User: The target is a core-binding (CB) domain-containing protein from Pseudoalteromonas: MSYSPFLESVRVELRTKHYSPKTKKSYLYWIKGYILFNDKKYPDEMGNREIERFLNHLAVNRAVSAATQNQALCAIIFLYRFVIKRDIKGLNYSFSKRDIALPTVLSADEAYR

The starting design is a 76-residue minibinder: MIKLVRKEGDFALYYAIGESGIEYELIVMYDDNDKKYVIQIYDLTEDEDDPEDVIVLAGFDSIEEAVEYAVKNYVK

The two are predicted to dock like this:
């Protein structure tokens, strides 16, 4: 499968699942980055190792925030679950240490209506 | 206002409008590595062209918990 038709299949799935134009742009941004980082391998030929390498690169080499790393992870989960039709489990990667995780944890514990 | 758009197991997509009229897309996914839910909050009313413009919150025990927290604290 060539790169361009594959990305079109991702766009179709995002449209079918009723994602907003903004989210489609963000997810395609991350999915393109993931594929390019792994030498344009097709995602159906990639797995945990390739995903871990990309996430580790974001945290260590690009020093992105935890929020940014999590956004990339969510785009990759979408790719595999809904486009490739394979659940991703058991990832082992370095979490970004730049974001404050405490507000998320505290807010989850304190989030009541 | 909040509306469930699609729910498939441990995934959910919501649309919300805050009191200020700002429109949001809320995307909840399960992170099997963390064993917790993650929610992404996209502001749909802006005209900025930044693909990384998102709020991401993690550490929730359920879809409902994540959505309630996001609506309370971020949907304006």
């Amino acid at each position: 499968m060539s790169y361009s038709p594959f990305l079109e299949s991702v766009r179709v799935e995002l449209r079918t699942k009723h994602y907003s134009p903004k989210t489609k742009k963000s997810y395609l941004y991350w999915i393109k980055g993931y594929i390019l980082f792994n030498d344009k391998k097709y995602p159906d030929e990639m797995g945990n190792r390739e995903i871990e390498r990309f996430l580790n690169h974001l945290a260590v080499n690009r020093a992105v925030s935890a929020a940014t790393q999590n956004q990339a992870l969510c785009a990759i989960i979408f790719l595999y679950r809904f486009v490739i039709k394979r659940d991703i489990k058991g990832l082992n990667y370095s979490f970004s240490k730049r974001d404050i995780a405490l507000p998320t944890v505290l807010s989850a514990d304190e989030a009541y209506r | 206002m909040i509306k469930l758009v699609r729910k498939e197991g441990d995934f959910a997509l919501y649309y919300a409008i805050g009191e200020s009229g700002i429109e949001y897309e809320l995307i909840v996914m399960y992170d099997d590595n963390d064993k917790k839910y993650v929610i992404q909050i996209y502001d749909l009313t802006e005209d900025e062209d930044d693909p990384e413009d998102v709020i991401v919150l993690a550490g929730f025990d359920s879809i409902e918990e994540a959505v309630e927290y996001a609506v309370k604290n971020y949907v304006k």

Where do they meet?

Model: The binder's strands and loops lie against a mostly helical site, including target residues Lys17 to Trp30 and Ala67 to Phe82. All structures and binding effects here are computed rather than measured, so they may be mistaken.

User: The first trial is Asp49Ser. This binder loop residue packs against target Lys25 and forms a salt bridge with it. Would I regret ordering the replacement?

Model: Not really; predicted binding is about unchanged. Ser49 hydrogen-bonds to Lys25 through its backbone, so the charge pair seems dispensable. The starting design remains the parent sequence, the best so far, on which each trial builds.

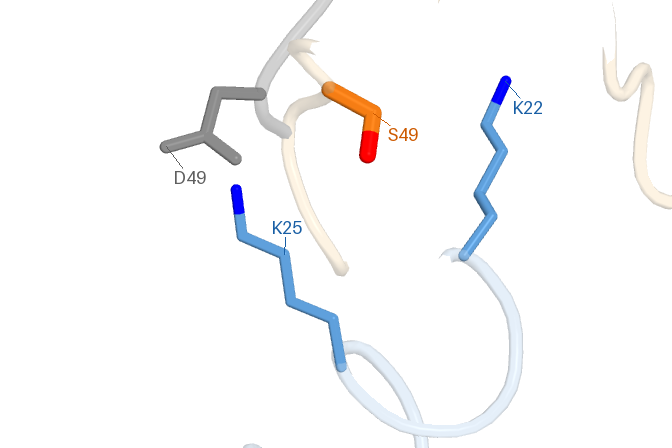
Asp49Ser beside target Lys22 and Lys25, with the old side chain gray, the new one orange and target residues blue. In every panel, a dashed line is a polar contact in that particular model; only those that persist from model to model count as bonds in the text.

User: Binder loop residue Asp10 forms a salt bridge with target Arg81. Is Asp10His an improvement over the parent sequence?

Model: No, it's predicted to be on par. His10 makes no lasting contact, but the binder shifts and its Leu13 meets target His18. Such new contacts may offset the lost bridge.

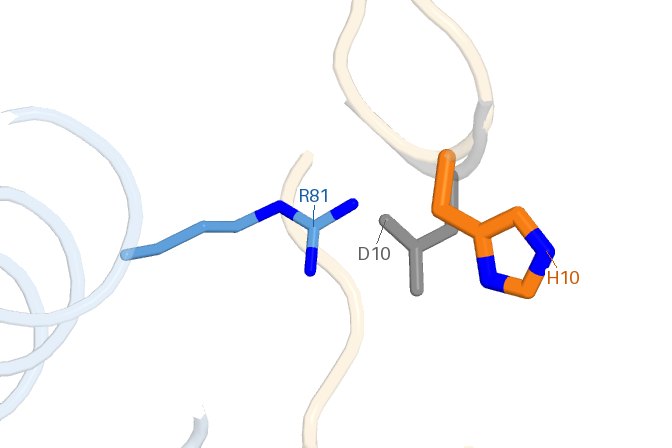
Asp10His with target Arg81.

User: Glu25, on binder strand 3, packs against target Tyr19 and Ser20 and hydrogen-bonds to Thr23 and to Ser20's side chain and backbone. Does Glu25Ile enhance binding?

Model: No, predicted binding is greatly diminished, and no reliable bound arrangement emerges. Isoleucine's side chain cannot accept hydrogen bonds, which probably leaves those target groups without a partner.

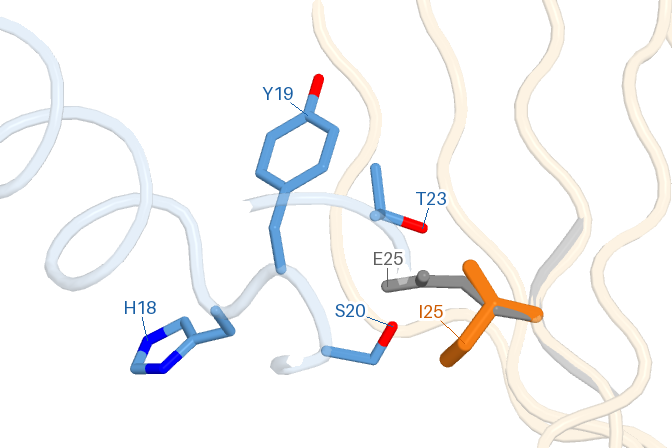
Glu25Ile laid onto the earlier design's pose, with target Tyr19, Ser20 and Thr23.

User: Binder loop residue Asn33 only grazes target Leu91, Tyr93 and Phe95. Does Asn33Phe cost us anything?

Model: No cost; computed binding holds. The ring nestles against target Leu73, Ile88, Leu91 and Tyr93. The contacts don't explain why this hydrophobic packing brings no clear gain, and the parent sequence stays.

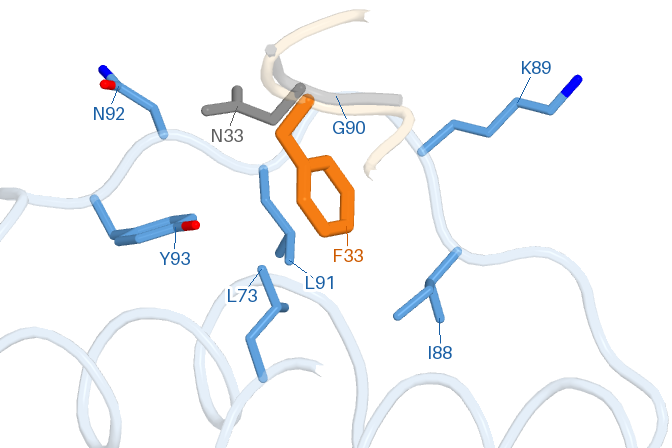
Asn33Phe with target Leu73, Ile88, Leu91 and Tyr93.

User: Gln40, on binder strand 4, hydrogen-bonds to target Tyr27 and rests against it and Cys74. Would I regret ordering Gln40Asp?

Model: Probably; predicted binding gets far worse, with no trustworthy placement on the target. Aspartate is shorter and charged, so it may fall short of Tyr27 while burying a charge beside Cys74.

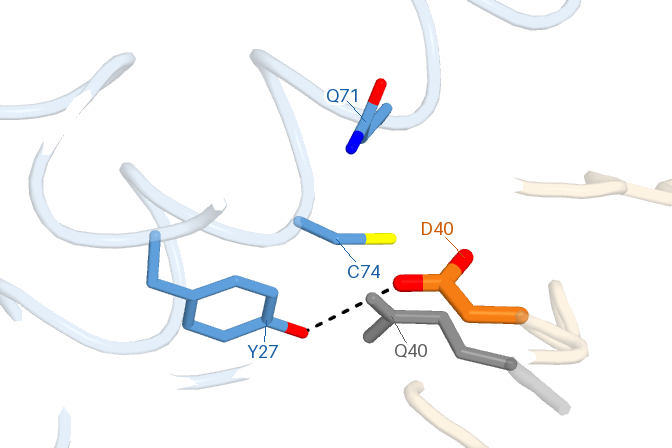
Gln40Asp with target Tyr27, Gln71 and Cys74.

User: Phe11, on binder strand 2, lies against target Tyr19 and Phe82. Does Phe11Met improve on the parent sequence?

Model: Yes, it's a predicted improvement and becomes the parent sequence. Met11 keeps only the Phe82 contact, while binder Arg6 gains a hydrogen bond to target Thr16's backbone. A flexible hydrophobic chain may let this edge settle better than a rigid ring does.

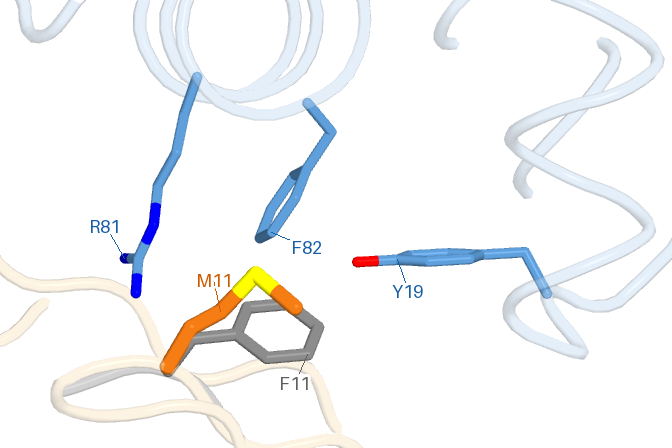
Phe11Met with target Tyr19, Arg81 and Phe82.

User: Val5, on binder strand 1, just brushes target His18. Is binding enhanced by Val5Ile?

Model: No, it's essentially unaltered in the prediction. Ile5 stays just as peripheral, so its extra carbon likely has little to do. Binder Arg6 loses its bond to target Thr16 without evident cost.

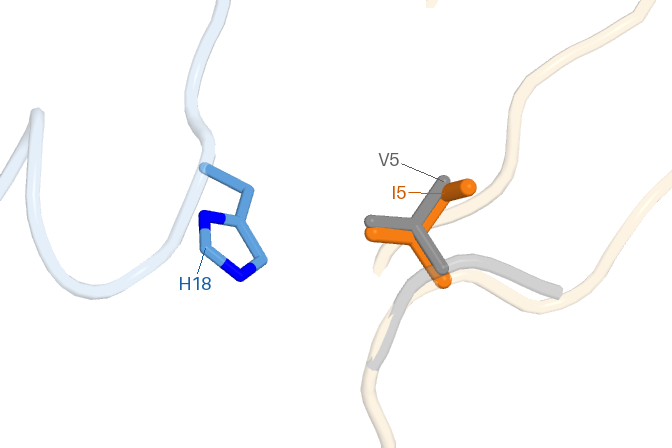
Val5Ile with target His18.

User: Binder loop residue Asp50 has no persistent contact with the target. Does Asp50Ser cost any binding?

Model: Yes, the predicted loss is large. Ser50 makes no steady contact either, but its neighbors suffer: binder Pro51 loses its backbone hydrogen bond to target Ser26, and binder Glu52 lets go of target Tyr29. Asp50 may help hold the loop in shape.

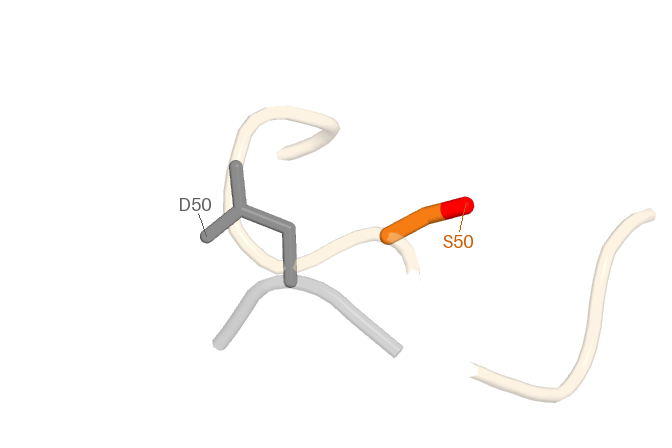
Asp50Ser, with no target residue close enough to draw.

User: Tyr69, in the binder's helix, makes only glancing contact with target Asp109. Is Tyr69Trp an order I'd regret?

Model: Not really; modelled binding hardly changes. Trp69 finds no stable partner on the target, suggesting that this position lies outside the working interface.

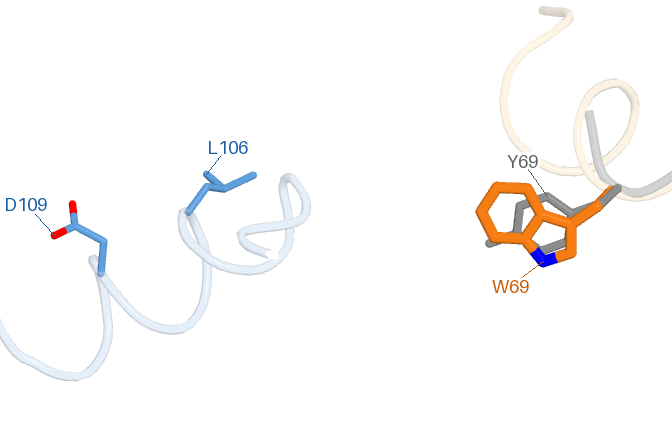
Tyr69Trp with target Leu106 and Asp109.

User: Asp34, in a binder loop, has no regular partner on the target. Is Asp34Trp better than the parent sequence?

Model: No, it's predicted to be a big step backward. Trp34 reaches target Ser94 and Phe95, but the binder shifts: its Glu8 loses contacts with target Arg81 and Phe82, and its Met29 leaves target Tyr27. Accommodating the bulky ring may cost more than the new contacts return.

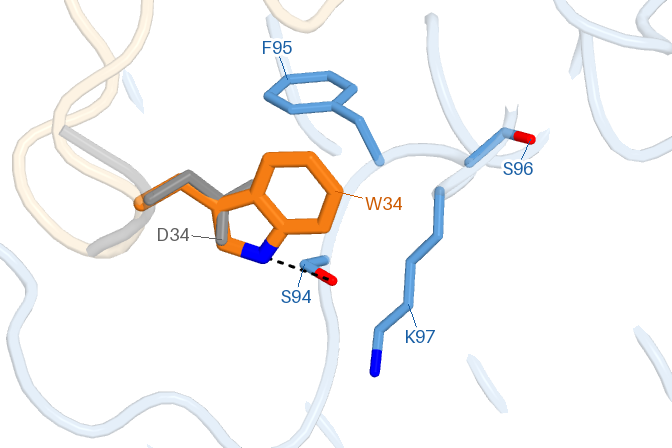
Asp34Trp with target Ser94 and Phe95, the old binder laid onto the new pose.

User: Tyr42, on binder strand 4, packs against target Lys22, Thr23 and Ser26 and hydrogen-bonds to Gln71. Does Tyr42Gln enhance binding?

Model: No, predicted binding is diminished. Gln42 retains only the packing against Lys22, and the binder shifts. Glutamine probably cannot fill the space the broad ring occupies.

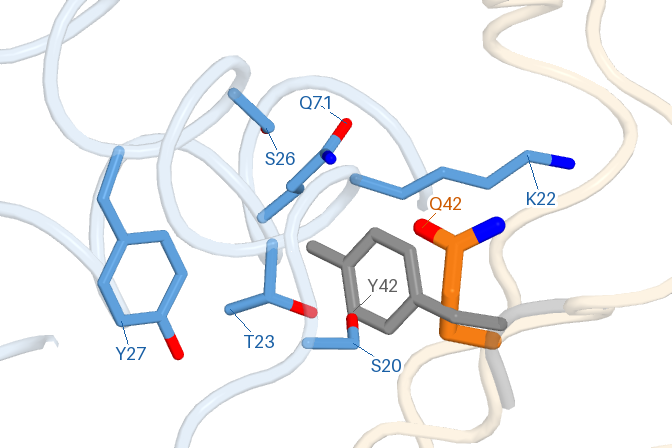
Tyr42Gln with target Lys22, Thr23, Ser26 and Gln71.

User: Tyr42His replaces that same tyrosine, with the same contacts at stake. Is there a cost?

Model: Yes, a large one in the prediction. His42 packs against target Lys22 and Thr23 and hydrogen-bonds to Thr23 and Gln71, but packing on Ser26 disappears, as does binder Pro51's backbone bond to it. Both replacements lose Ser26, so tyrosine's size and reach may matter, though the contacts don't show why histidine fares so badly.

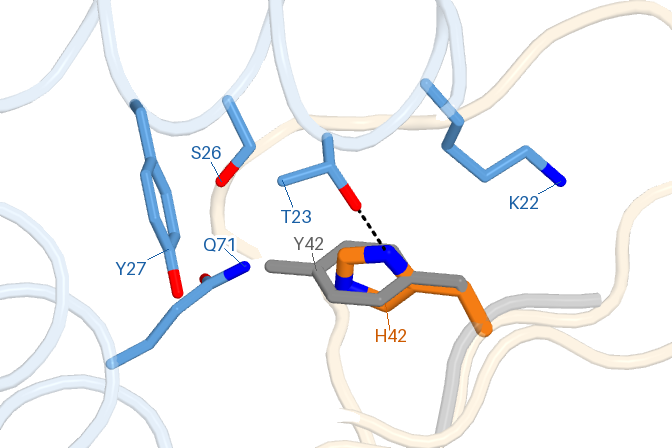
Tyr42His with target Lys22, Thr23, Ser26 and Gln71.

User: In the current parent sequence, binder loop residue Glu46 only skims target Lys22. Would I regret ordering Glu46Ser?

Model: No, it improves predicted binding and joins Met11 in the parent sequence. Ser46 hydrogen-bonds to Lys22 through its backbone, and binder Tyr42 switches its hydrogen bond from target Gln71 to Ser26. The smaller side chain may let the loop sit closer.

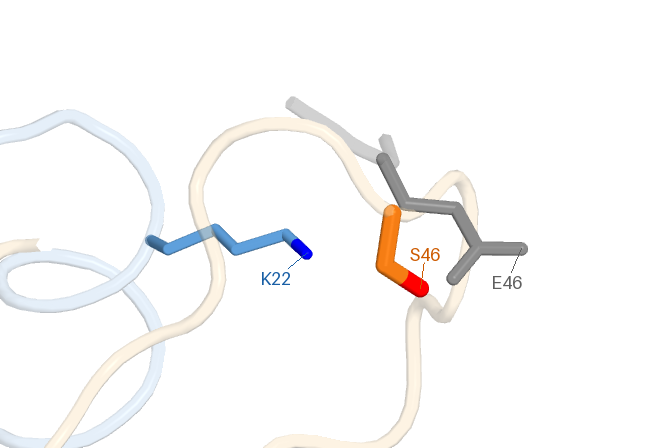
Glu46Ser with target Lys22.

User: Binder loop residue Pro51 packs against target Tyr29, and its backbone hydrogen-bonds to Ser26 and Gln71. Is Pro51Tyr an improvement?

Model: No, it's computed to be a major step backward. Tyr51 touches target Lys25, Ser26 and Tyr29 and bonds to Lys25's backbone, but the old backbone bonds vanish. Binder Asp49 and Glu52 also lose hydrogen bonds. Proline's rigidity likely keeps this loop aligned.

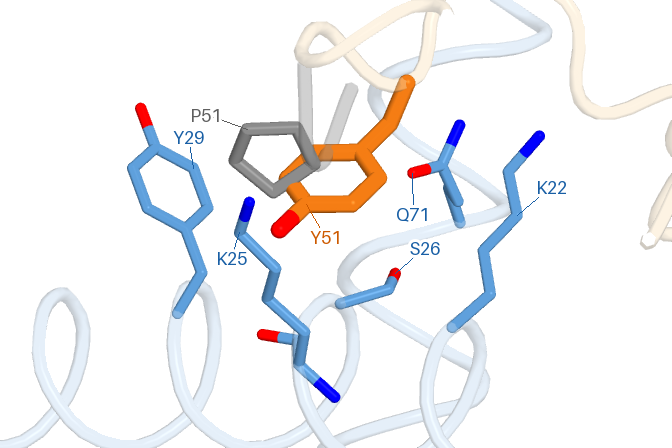
Pro51Tyr with target Lys25, Ser26, Tyr29 and Gln71.

User: The binder's Met11 rests on target Phe82. Does Met11Glu enhance binding?

Model: No, it's diminished in the prediction. Glu11 still touches Phe82 and forms a salt bridge with target Lys17, but the binder shifts and its Asp10 loses the bridge to target Arg81. A charge seems less suited to this aromatic patch than methionine is.

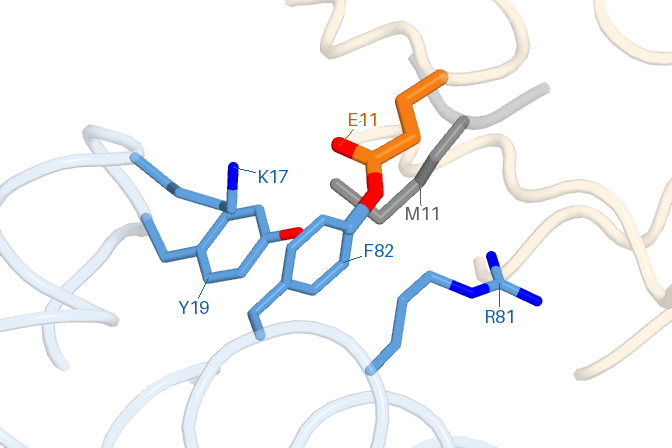
Met11Glu with target Lys17, Tyr19, Arg81 and Phe82.

User: Binder Asp49 now holds target Lys25 through a salt bridge and a backbone hydrogen bond. Does Asp49Tyr cost us anything?

Model: No, it gains predicted binding and becomes the parent sequence. The binder shifts, with Tyr49 packing against target Lys22, Lys25, Ser26 and Tyr29 and hydrogen-bonding to Ser26, Trp30 and Gln71. Since serine here is neutral, the gain probably comes from the ring and its far-reaching hydroxyl rather than from removing the charge.

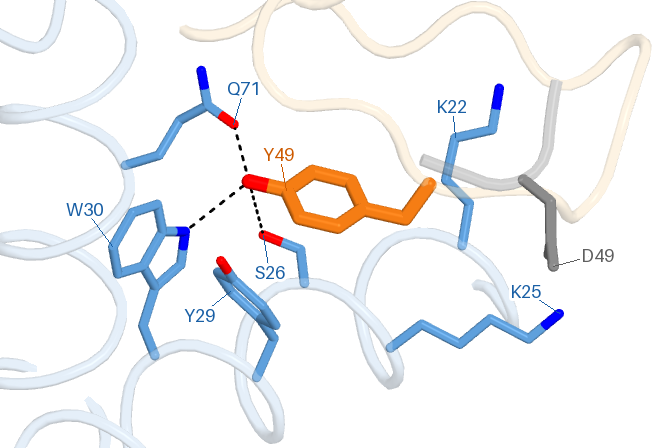
Asp49Tyr with target Lys22, Lys25, Ser26, Tyr29, Trp30 and Gln71.

User: Binder Glu25 still sits against target Ser20 and hydrogen-bonds to it and Thr23. Would I regret ordering Glu25Leu?

Model: Probably; predicted binding gets far worse, and no dependable complex emerges. Leucine is close to glutamate in size but, like isoleucine, is nonpolar, which points to the hydrogen bonds as what matters here.

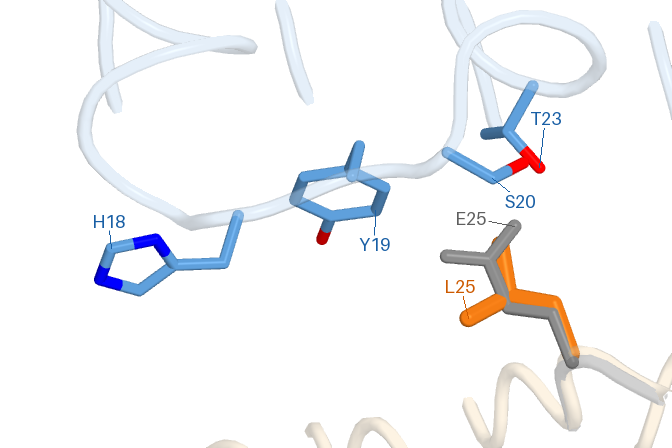
Glu25Leu laid onto the earlier design's pose, with target Tyr19, Ser20 and Thr23.

User: Which design comes out best overall?

Model: Phe11Met/Glu46Ser/Asp49Tyr, which is predicted to bind far better than the starting design, with a confidently modelled interface.

Its sequence is: MIKLVRKEGDMALYYAIGESGIEYELIVMYDDNDKKYVIQIYDLTSDEYDPEDVIVLAGFDSIEEAVEYAVKNYVK

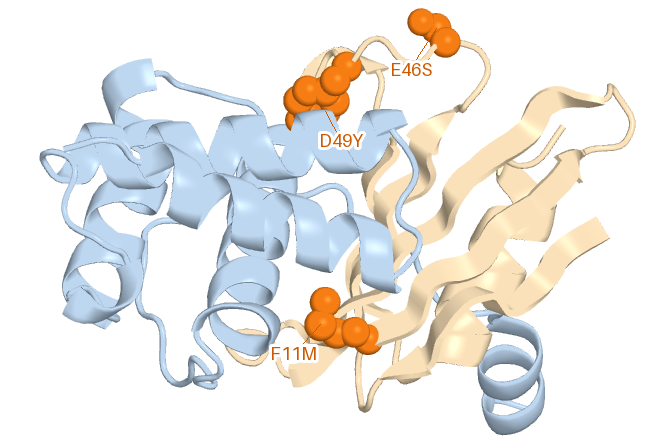
The whole final complex, with the target pale blue, the binder pale orange and side chains that differ from the start as orange spheres.

User: What does this target want from a binder?

Model: The predictions favor a polar center on the binder's strands: Glu25 to accept hydrogen bonds from target Ser20 and Thr23, the neutral amide of Gln40 near target Asn70 and Cys74, and the full ring of Tyr42 against target Lys22 and Ser26. At the edge, they favor flexible, hydrophobic Met11 against target Phe82.

In the binder's loop, they favor small Ser46 beside target Lys22 and Tyr49 reaching toward target Trp30 and Gln71, with Asp50 and Pro51 retained, probably for shape. Replacements at binder positions 5, 10, 33 and 69 make little predicted difference.

The predictions argue against hydrophobic residues at binder position 25, acidic ones at 11 or 40, smaller ones at 42, and bulky rings at 34 or 51. An added contact or salt bridge is not enough, especially when it displaces others.